User: How can a binder cover a greasy patch, with an exposed tryptophan, while also suiting the positive charges around it? My target is a bacterial PIN domain-containing protein.

Target: MRAIIDTNVFIAGLLWRGSPHVLLEHAHAGTLTVISSSTLIAELAGVLGRAKFAAILSMTSTSLERTTAEVRQLAEIIDPPPLEHPVCRDSTDDHVLALALSANADMVVSGDDDLLVLGSFANIPIVTPAEADQRLVR

Starting minibinder: GLEYEIEFEPLSDDEVRVEVEVEWEGQKASNTFIIDMDLSDAAQYFLVEELEKLMSEITFDDEEDKLYASIIIYNLIVVTVREMKEEIDELNQ

This is the structural model for those sequences.
């Protein structure tokens, strides 16, 4: 099973014990292949580097460097060409779709309503973390 | 931004009552629950469920604000409960 996980789902999985965290457990076990890109990793590092998230990392005795290194080790990195035409309001969301298409992803996992409203893209389902967990149980 | 108040009442060597009050831009929400101080996987998933109930009472402007509020409250509770358990274990030595 190959999945793209958007940045906020990844952050939630790293710092919070909900459905996103269960996805990361599957990735560590090798039952899920997480697909990412240089662009998404840079976005993740940017968000985690903001003062409010940096304080959380310090409180939990970890660091930005350690966290981003874990992500790079966990994910298969693919850098896709851009979409021919914009689809989403946010260009970051278009990059997620470009990655899904290029990487032969089985699903895109997001909590973002702008992505979720699409339902699917190029026959790739766009699902919540809870729906993704249900797909992996089977 | 986010304002909060979290109270901890040990009920035994193994359980603590947590009272959480959150305020976000004039919106207030609260929840009270009991959690196992060992912070087993089941206890941590239960904590998440209780905090999701709390956060559902608040309308956030964007998902980053909701994510931040959820993560900060969760980690404050986990760290505090872990420290409480360590202190209890030391006193029982």
């Amino acid at each position: 099973m190959r999945a793209i996980i958007d940045t906020n789902v990844f952050i939630a999985g790293l710092l919070w014990r909900g459905s996103p965290h269960v996805l990361l457990e599957h990735a560590h076990a090798g039952t899920l292949t997480v697909i990412s890109s240089s662009t998404l990793i840079a976005e993740l590092a940017g968000v985690l580097g903001r003062a409010k998230f940096a304080a959380i990392l310090s409180m939990t005795s970890t660091s930005l460097e350690r966290t981003t290194a874990e992500v790079r080790q966990l994910a298969e990195i693919i850098d896709p060409p851009p979409l021919e035409h914009p689809v989403c309001r946010d260009s970051t969301d278009d990059h997620v779709l470009a990655l899904a298409l290029s990487a032969n992803a089985d699903m895109v996992v997001s909590g973002d309503d702008d992505l979720l409203v699409l339902g699917s893209f190029a026959n790739i389902p766009i699902v919540t973390p809870a729906e993704a967990d249900q797909r992996l149980v089977r | 931004g986010l304002e909060y108040e979290i109270e901890f009442e040990p009920l035994s060597d193994d359980e603590v009552r947590v009272e959480v009050e959150v305020e976000w831009e004039g919106q207030k929400a609260s929840n009270t629950f009991i959690i196992d101080m060992d912070l087993s996987d089941a206890a941590q998933y239960f904590l998440v469920e209780e905090l999701e109930k709390l956060m559902s009472e608040i309308t956030f402007d964007d998902e980053e604000d909701k994510l931040y509020a959820s993560i900060i409250i969760y980690n404050l509770i986990v760290v505090t409960v872990r420290e409480m358990k360590e202190e209890i274990d030391e006193l029982n030595q």

Advisor: It needs nonpolar packing bordered by polar partners. Here two binder helices meet the target's W16 and R17 loop, and the second also lies along helical target residues, including F53, I56 and M59. All structures and binding changes here are computed predictions, not laboratory measurements. Each design makes swaps in the parent sequence, the best binder so far.

User: Binder V48 and Y74 touch target W16 and R17, while binder E63 has no steady partner. Does V48->M + E63->N + Y74->D improve binding?

Advisor: No, predicted binding is worse. No reliable pose emerges, so contacts cannot explain why.

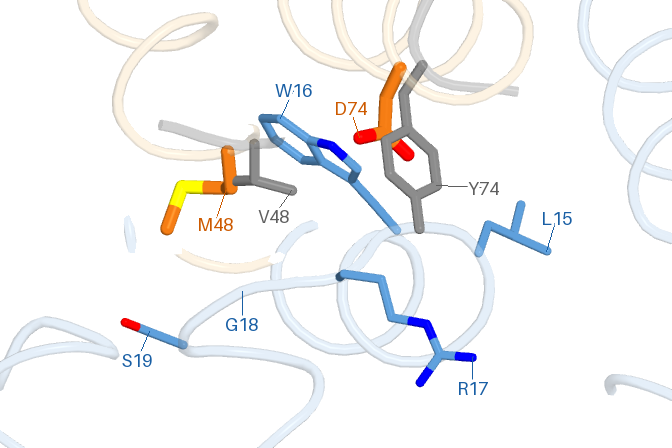
V48->M and Y74->D near target W16 and R17, with old side chains gray, new ones orange and target residues blue. These views use one predicted model apiece and draw its polar contacts as dashes; the text counts only contacts that most of the models share.

User: Should I expect V48->F alone, beside that same loop, to boost binding?

Advisor: No, expect a decline. The pose is again uncertain, though a ring may be too bulky here.

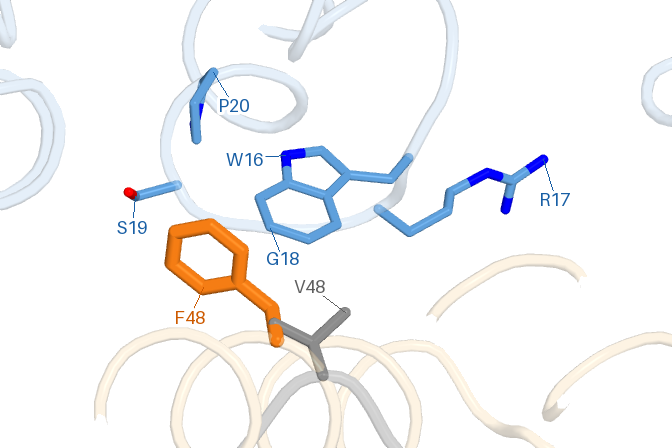
V48->F near target W16, R17 and G18.

User: Is complex formation favoured by V48->T, at that same position?

Advisor: Favoured, in the prediction, and this becomes the parent sequence. Threonine keeps valine's packing and hydrogen-bonds to the backbone of target R17. That probably outweighs binder D41 losing its salt bridge to R17.

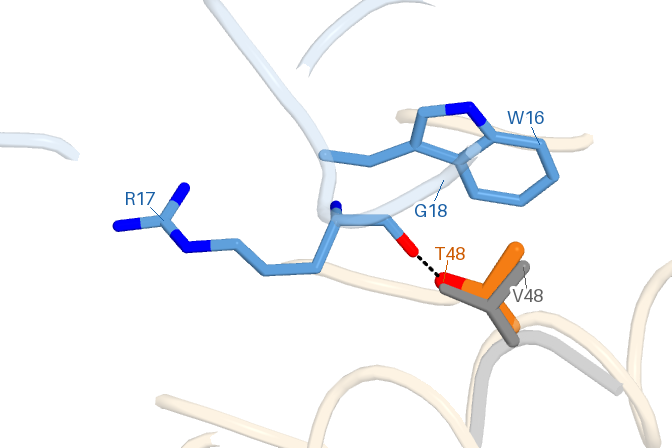
V48->T with target W16, R17 and G18.

User: Binder I72, in the second helix, rests against target I56. Does I72->L help?

Advisor: Yes, predicted binding rises greatly, and the swap is carried forward. Leucine still meets I56, while binder Y68 and I71 gain packing against target F53, and binder N75 against I56. Its shape may seat the whole helix better.

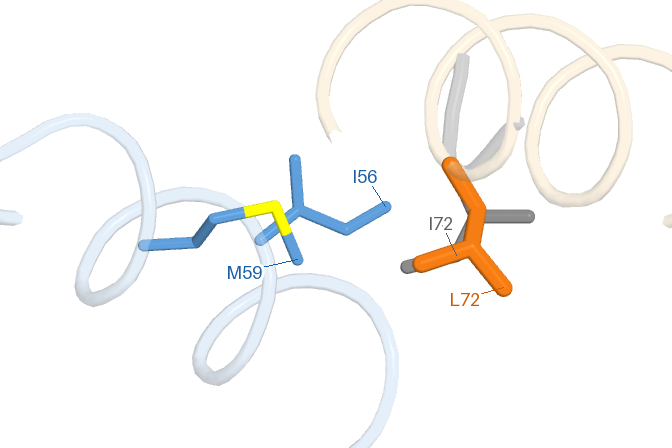
I72->L with target I56 and M59.

User: Binder Y45 touches target R17, G18 and V22; binder E64 pairs with target R50; binder L72 meets target I56. Should I expect a boost from Y45->L + E64->W + L72->V?

Advisor: No, expect a steep decline. L45 shifts to target G18 and S19, W64 packs around R50 without the salt bridge, and V72 still meets I56. Binder T48 also loses its hydrogen bond. Any of the swaps could contribute.

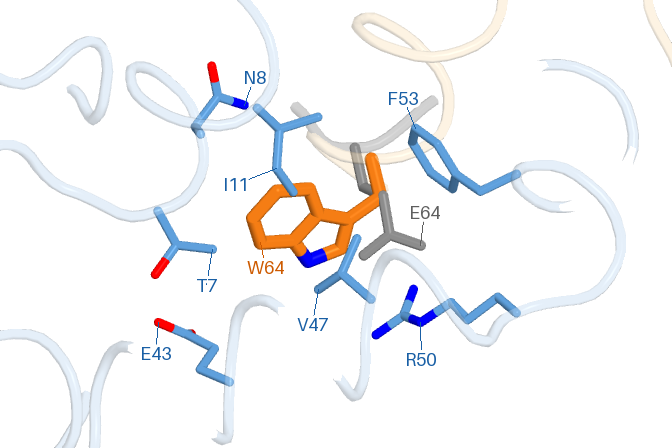
E64->W with target N8, V47 and R50.

User: Binder Q44, like Y45, leans on target R17. Is the complex favoured by Q44->D + Y45->Q + E64->Q?

Advisor: Strongly disfavoured, as modelled. D44 forms a salt bridge with R17 and Q64 hydrogen-bonds to target N8 and R50, but Q45 loses steady contact. The new bonds apparently cannot replace the lost ring packing and R50 salt bridge.

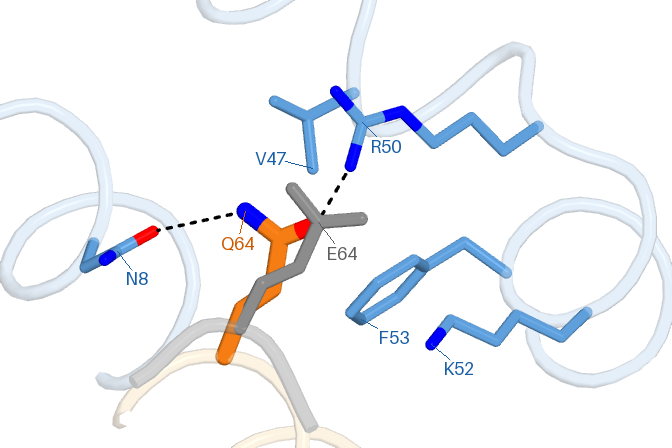
E64->Q with target N8, V47 and R50.

User: Binder T48 holds the target loop, binder E63 only grazes the target, and binder Y68 covers target K52, F53 and I56. Does T48->S + E63->P + Y68->F bind better?

Advisor: No, it is predicted to bind worse. S48 keeps the hydrogen bond but loses packing against target R17, P63 stays peripheral, and F68 keeps tyrosine's partners. Threonine's missing methyl may matter, though it is not tested alone.

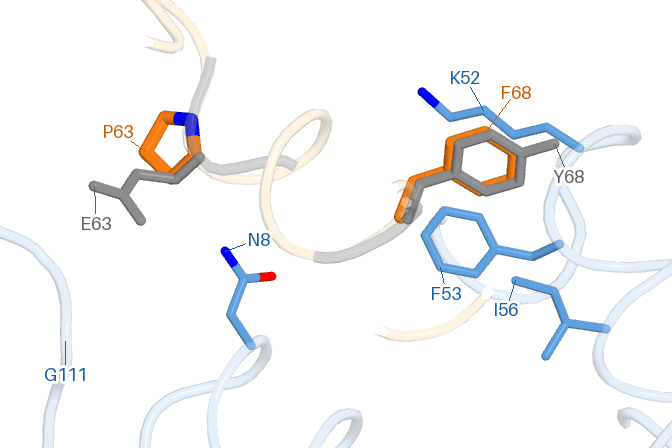
Y68->F and E63->P with target N8, K52, F53 and I56.

User: Binder L51, in the first helix, touches target W16. Should I expect L51->Y to boost binding?

Advisor: No, expect a large drop. Tyrosine finds no steady contact, and binder E52 also leaves W16. The ring probably fits poorly where leucine sits.

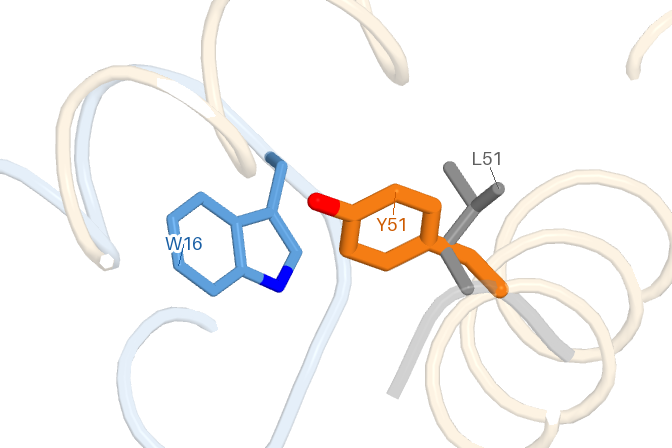
L51->Y with target W16.

User: Binder I71 nestles among target L15, W16, F53 and I56. Is the complex favoured or disfavoured by I71->M?

Advisor: Disfavoured, by prediction. Methionine trades F53 for target A12, and its flexible chain may cost more to hold in place.

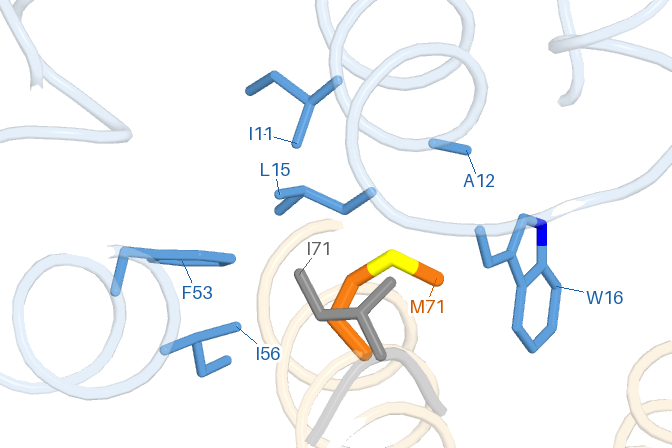
I71->M with target A12, L15, W16, F53 and I56.

User: Binder T48 bonds to target R17's backbone. Does T48->V improve this parent sequence?

Advisor: No, computed binding falls. Valine packs against target W16 and R17 but cannot hydrogen-bond through its side chain. The shapes are similar, which points to threonine's hydroxyl as the useful feature.

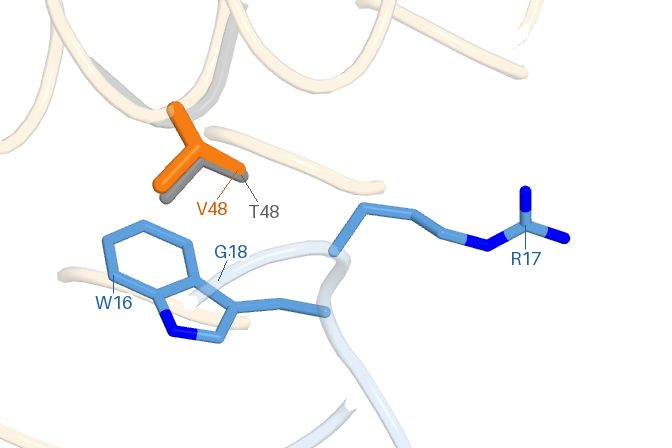
T48->V with target W16, R17 and G18.

User: Should I expect a boost from L72->V alone, opposite target I56?

Advisor: No, expect a sharp decline. Valine still reaches I56, but binder L67 and I71 lose target F53. Valine and isoleucine both branch next to the backbone, which may suit this helical position less well. This swap could also account for the earlier decline of the design containing it.

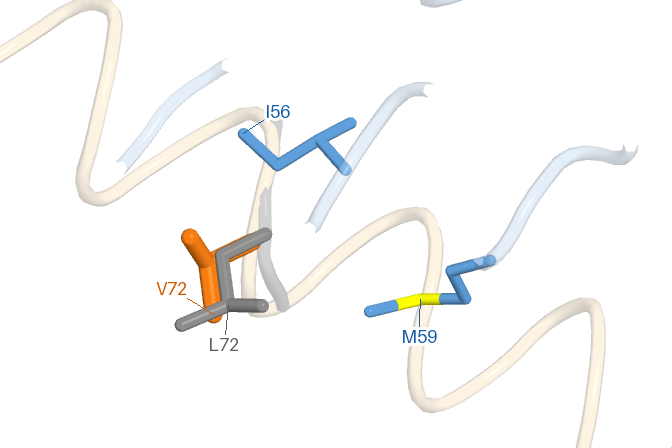
L72->V with target I56 and M59.

User: Binder T48, L51 and I71 all touch target W16. Is the complex favoured by T48->K + L51->V + I71->L?

Advisor: The prediction strongly disfavours it. All three still touch W16, but K48 lacks the backbone hydrogen bond and L71 misses target F53. Lysine near target R17 may also bring charge repulsion, though the swaps' effects cannot be separated.

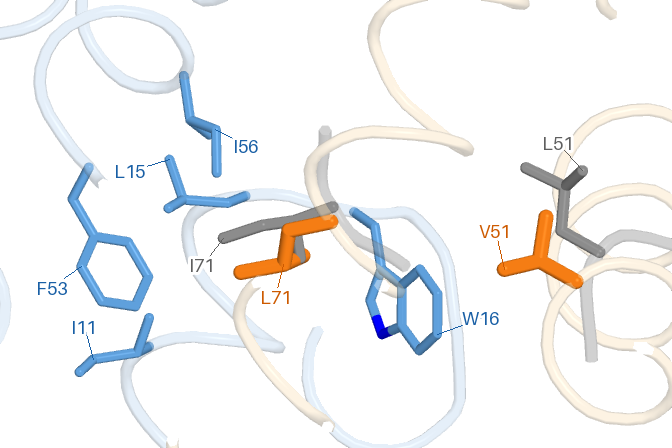
I71->L and L51->V with target L15, W16, F53 and I56.

User: Binder Q44, Y45 and Y74 flank target R17, with Y74 bonding to its backbone. Does Q44->Y + Y45->E + Y74->I improve binding?

Advisor: No, modelled binding is far worse. Y44 keeps R17, E45 has no steady partner, and I74 retains only target W16. Removing both original tyrosines plausibly loosens the hold on the loop.

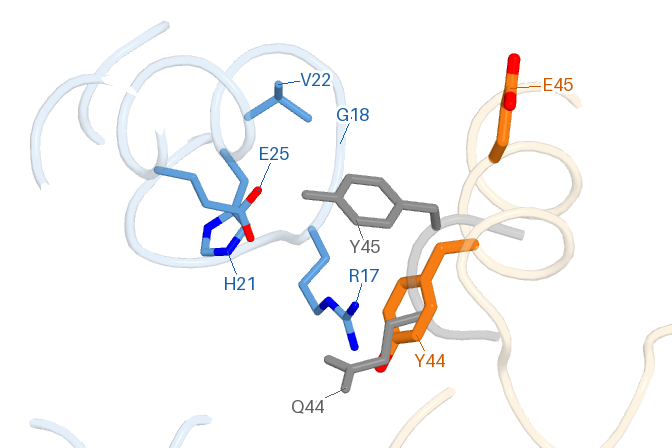
Y45->E and Q44->Y with target R17, G18 and V22.

User: Binder L67 lies against target N8, I11, A12 and F53. Should I expect L67->K to help?

Advisor: No, expect much weaker binding. Lysine makes no lasting contact, and binder L72 loses target I56. This largely nonpolar patch probably resists burying a charge.

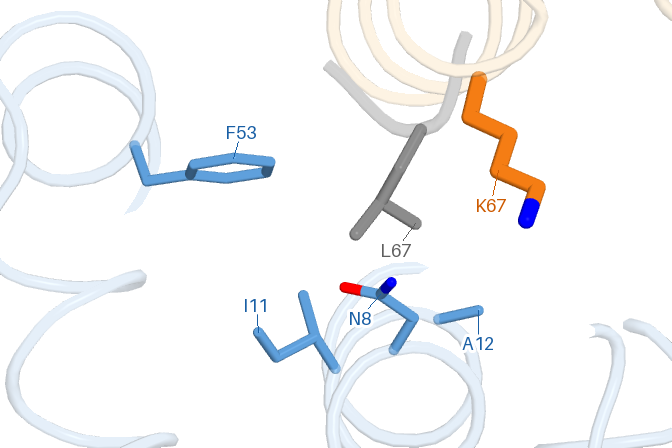
L67->K with target N8, I11, A12 and F53.

User: Is the complex favoured by Y68->Q, replacing the ring over target K52, F53 and I56?

Advisor: Heavily disfavoured, as computed. Glutamine bonds to K52's backbone and keeps F53 but loses I56, while binder L67 and I71 lose F53. A ring may support the neighbouring packing.

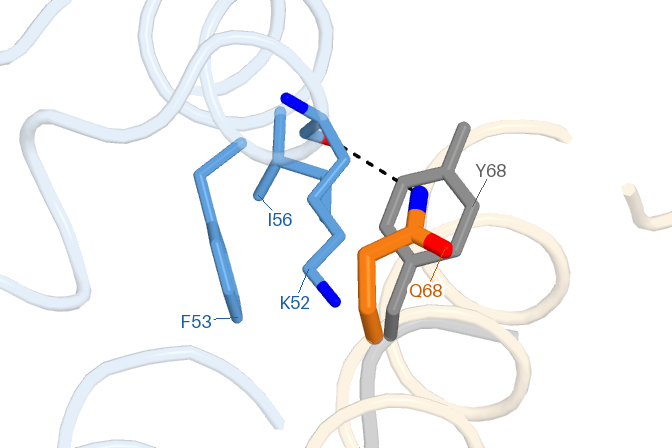
Y68->Q with target K52, F53 and I56.

User: Binder D38 sits in a loop without steady target contact, while binder Y68 and I71 share target F53 and I56. Does D38->P + Y68->W + I71->L bind better?

Advisor: Yes, predicted binding goes up, and all three swaps are kept. W68 packs against target K52 and F53 and bonds to K52's backbone. L71 meets target L15, W16 and I56, and P38 has no steady partner. Tryptophan may help by combining a ring with a hydrogen bond, and proline may stiffen the loop, but no swap can be credited alone.

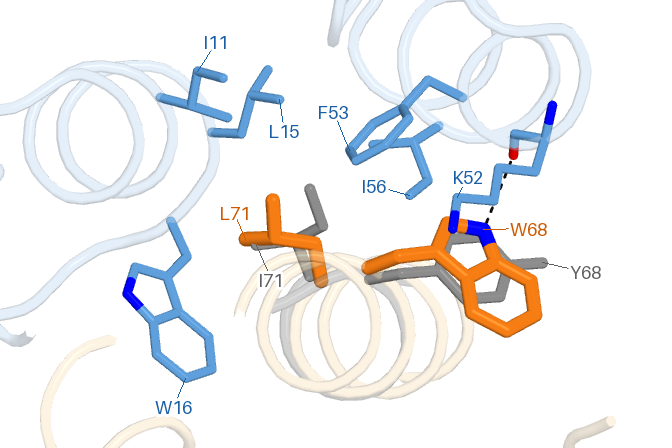
I71->L and Y68->W with target L15, W16, K52, F53 and I56.

User: Which design ranks highest overall?

Advisor: That one, with predicted binding far better than the start. It carries D38->P + V48->T + Y68->W + I71->L + I72->L.

Final sequence: GLEYEIEFEPLSDDEVRVEVEVEWEGQKASNTFIIDMPLSDAAQYFLTEELEKLMSEITFDDEEDKLWASLLIYNLIVVTVREMKEEIDELNQ

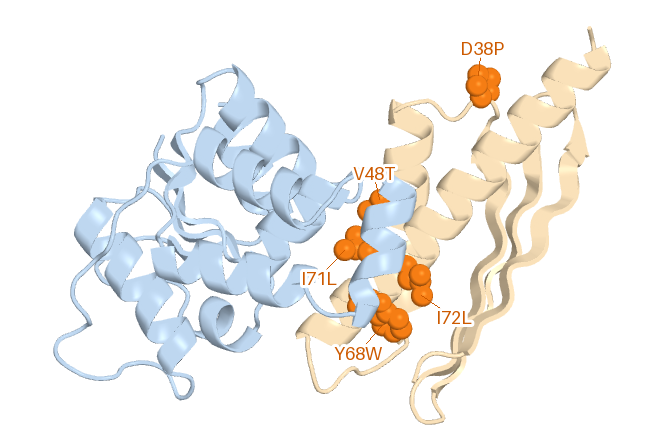
The final complex, with the target pale blue, the binder pale orange and side chains that differ from the start as orange spheres.

User: So what does this target want from a binder?

Advisor: The predictions favour a nonpolar helix face, with leucines at binder 67, 71 and 72 against target I11, L15 and I56, and an aromatic ring at binder 68 over target K52 and F53. At the target's W16 and R17 loop, they favour threonine at binder 48, which both packs and bonds to the backbone, and leucine over tyrosine at binder 51.

Single swaps support binder T48, L67 and L72 most clearly. The case for binder Y45 and Y74 around the loop, E64 opposite target R50, and W68 with L71 rests on combined swaps.

The predictions argue against bulk at binder 48, lysine at 67, glutamine at 68, methionine at 71, and valine or isoleucine at 72. Added hydrogen bonds appear to help only when the surrounding packing largely survives.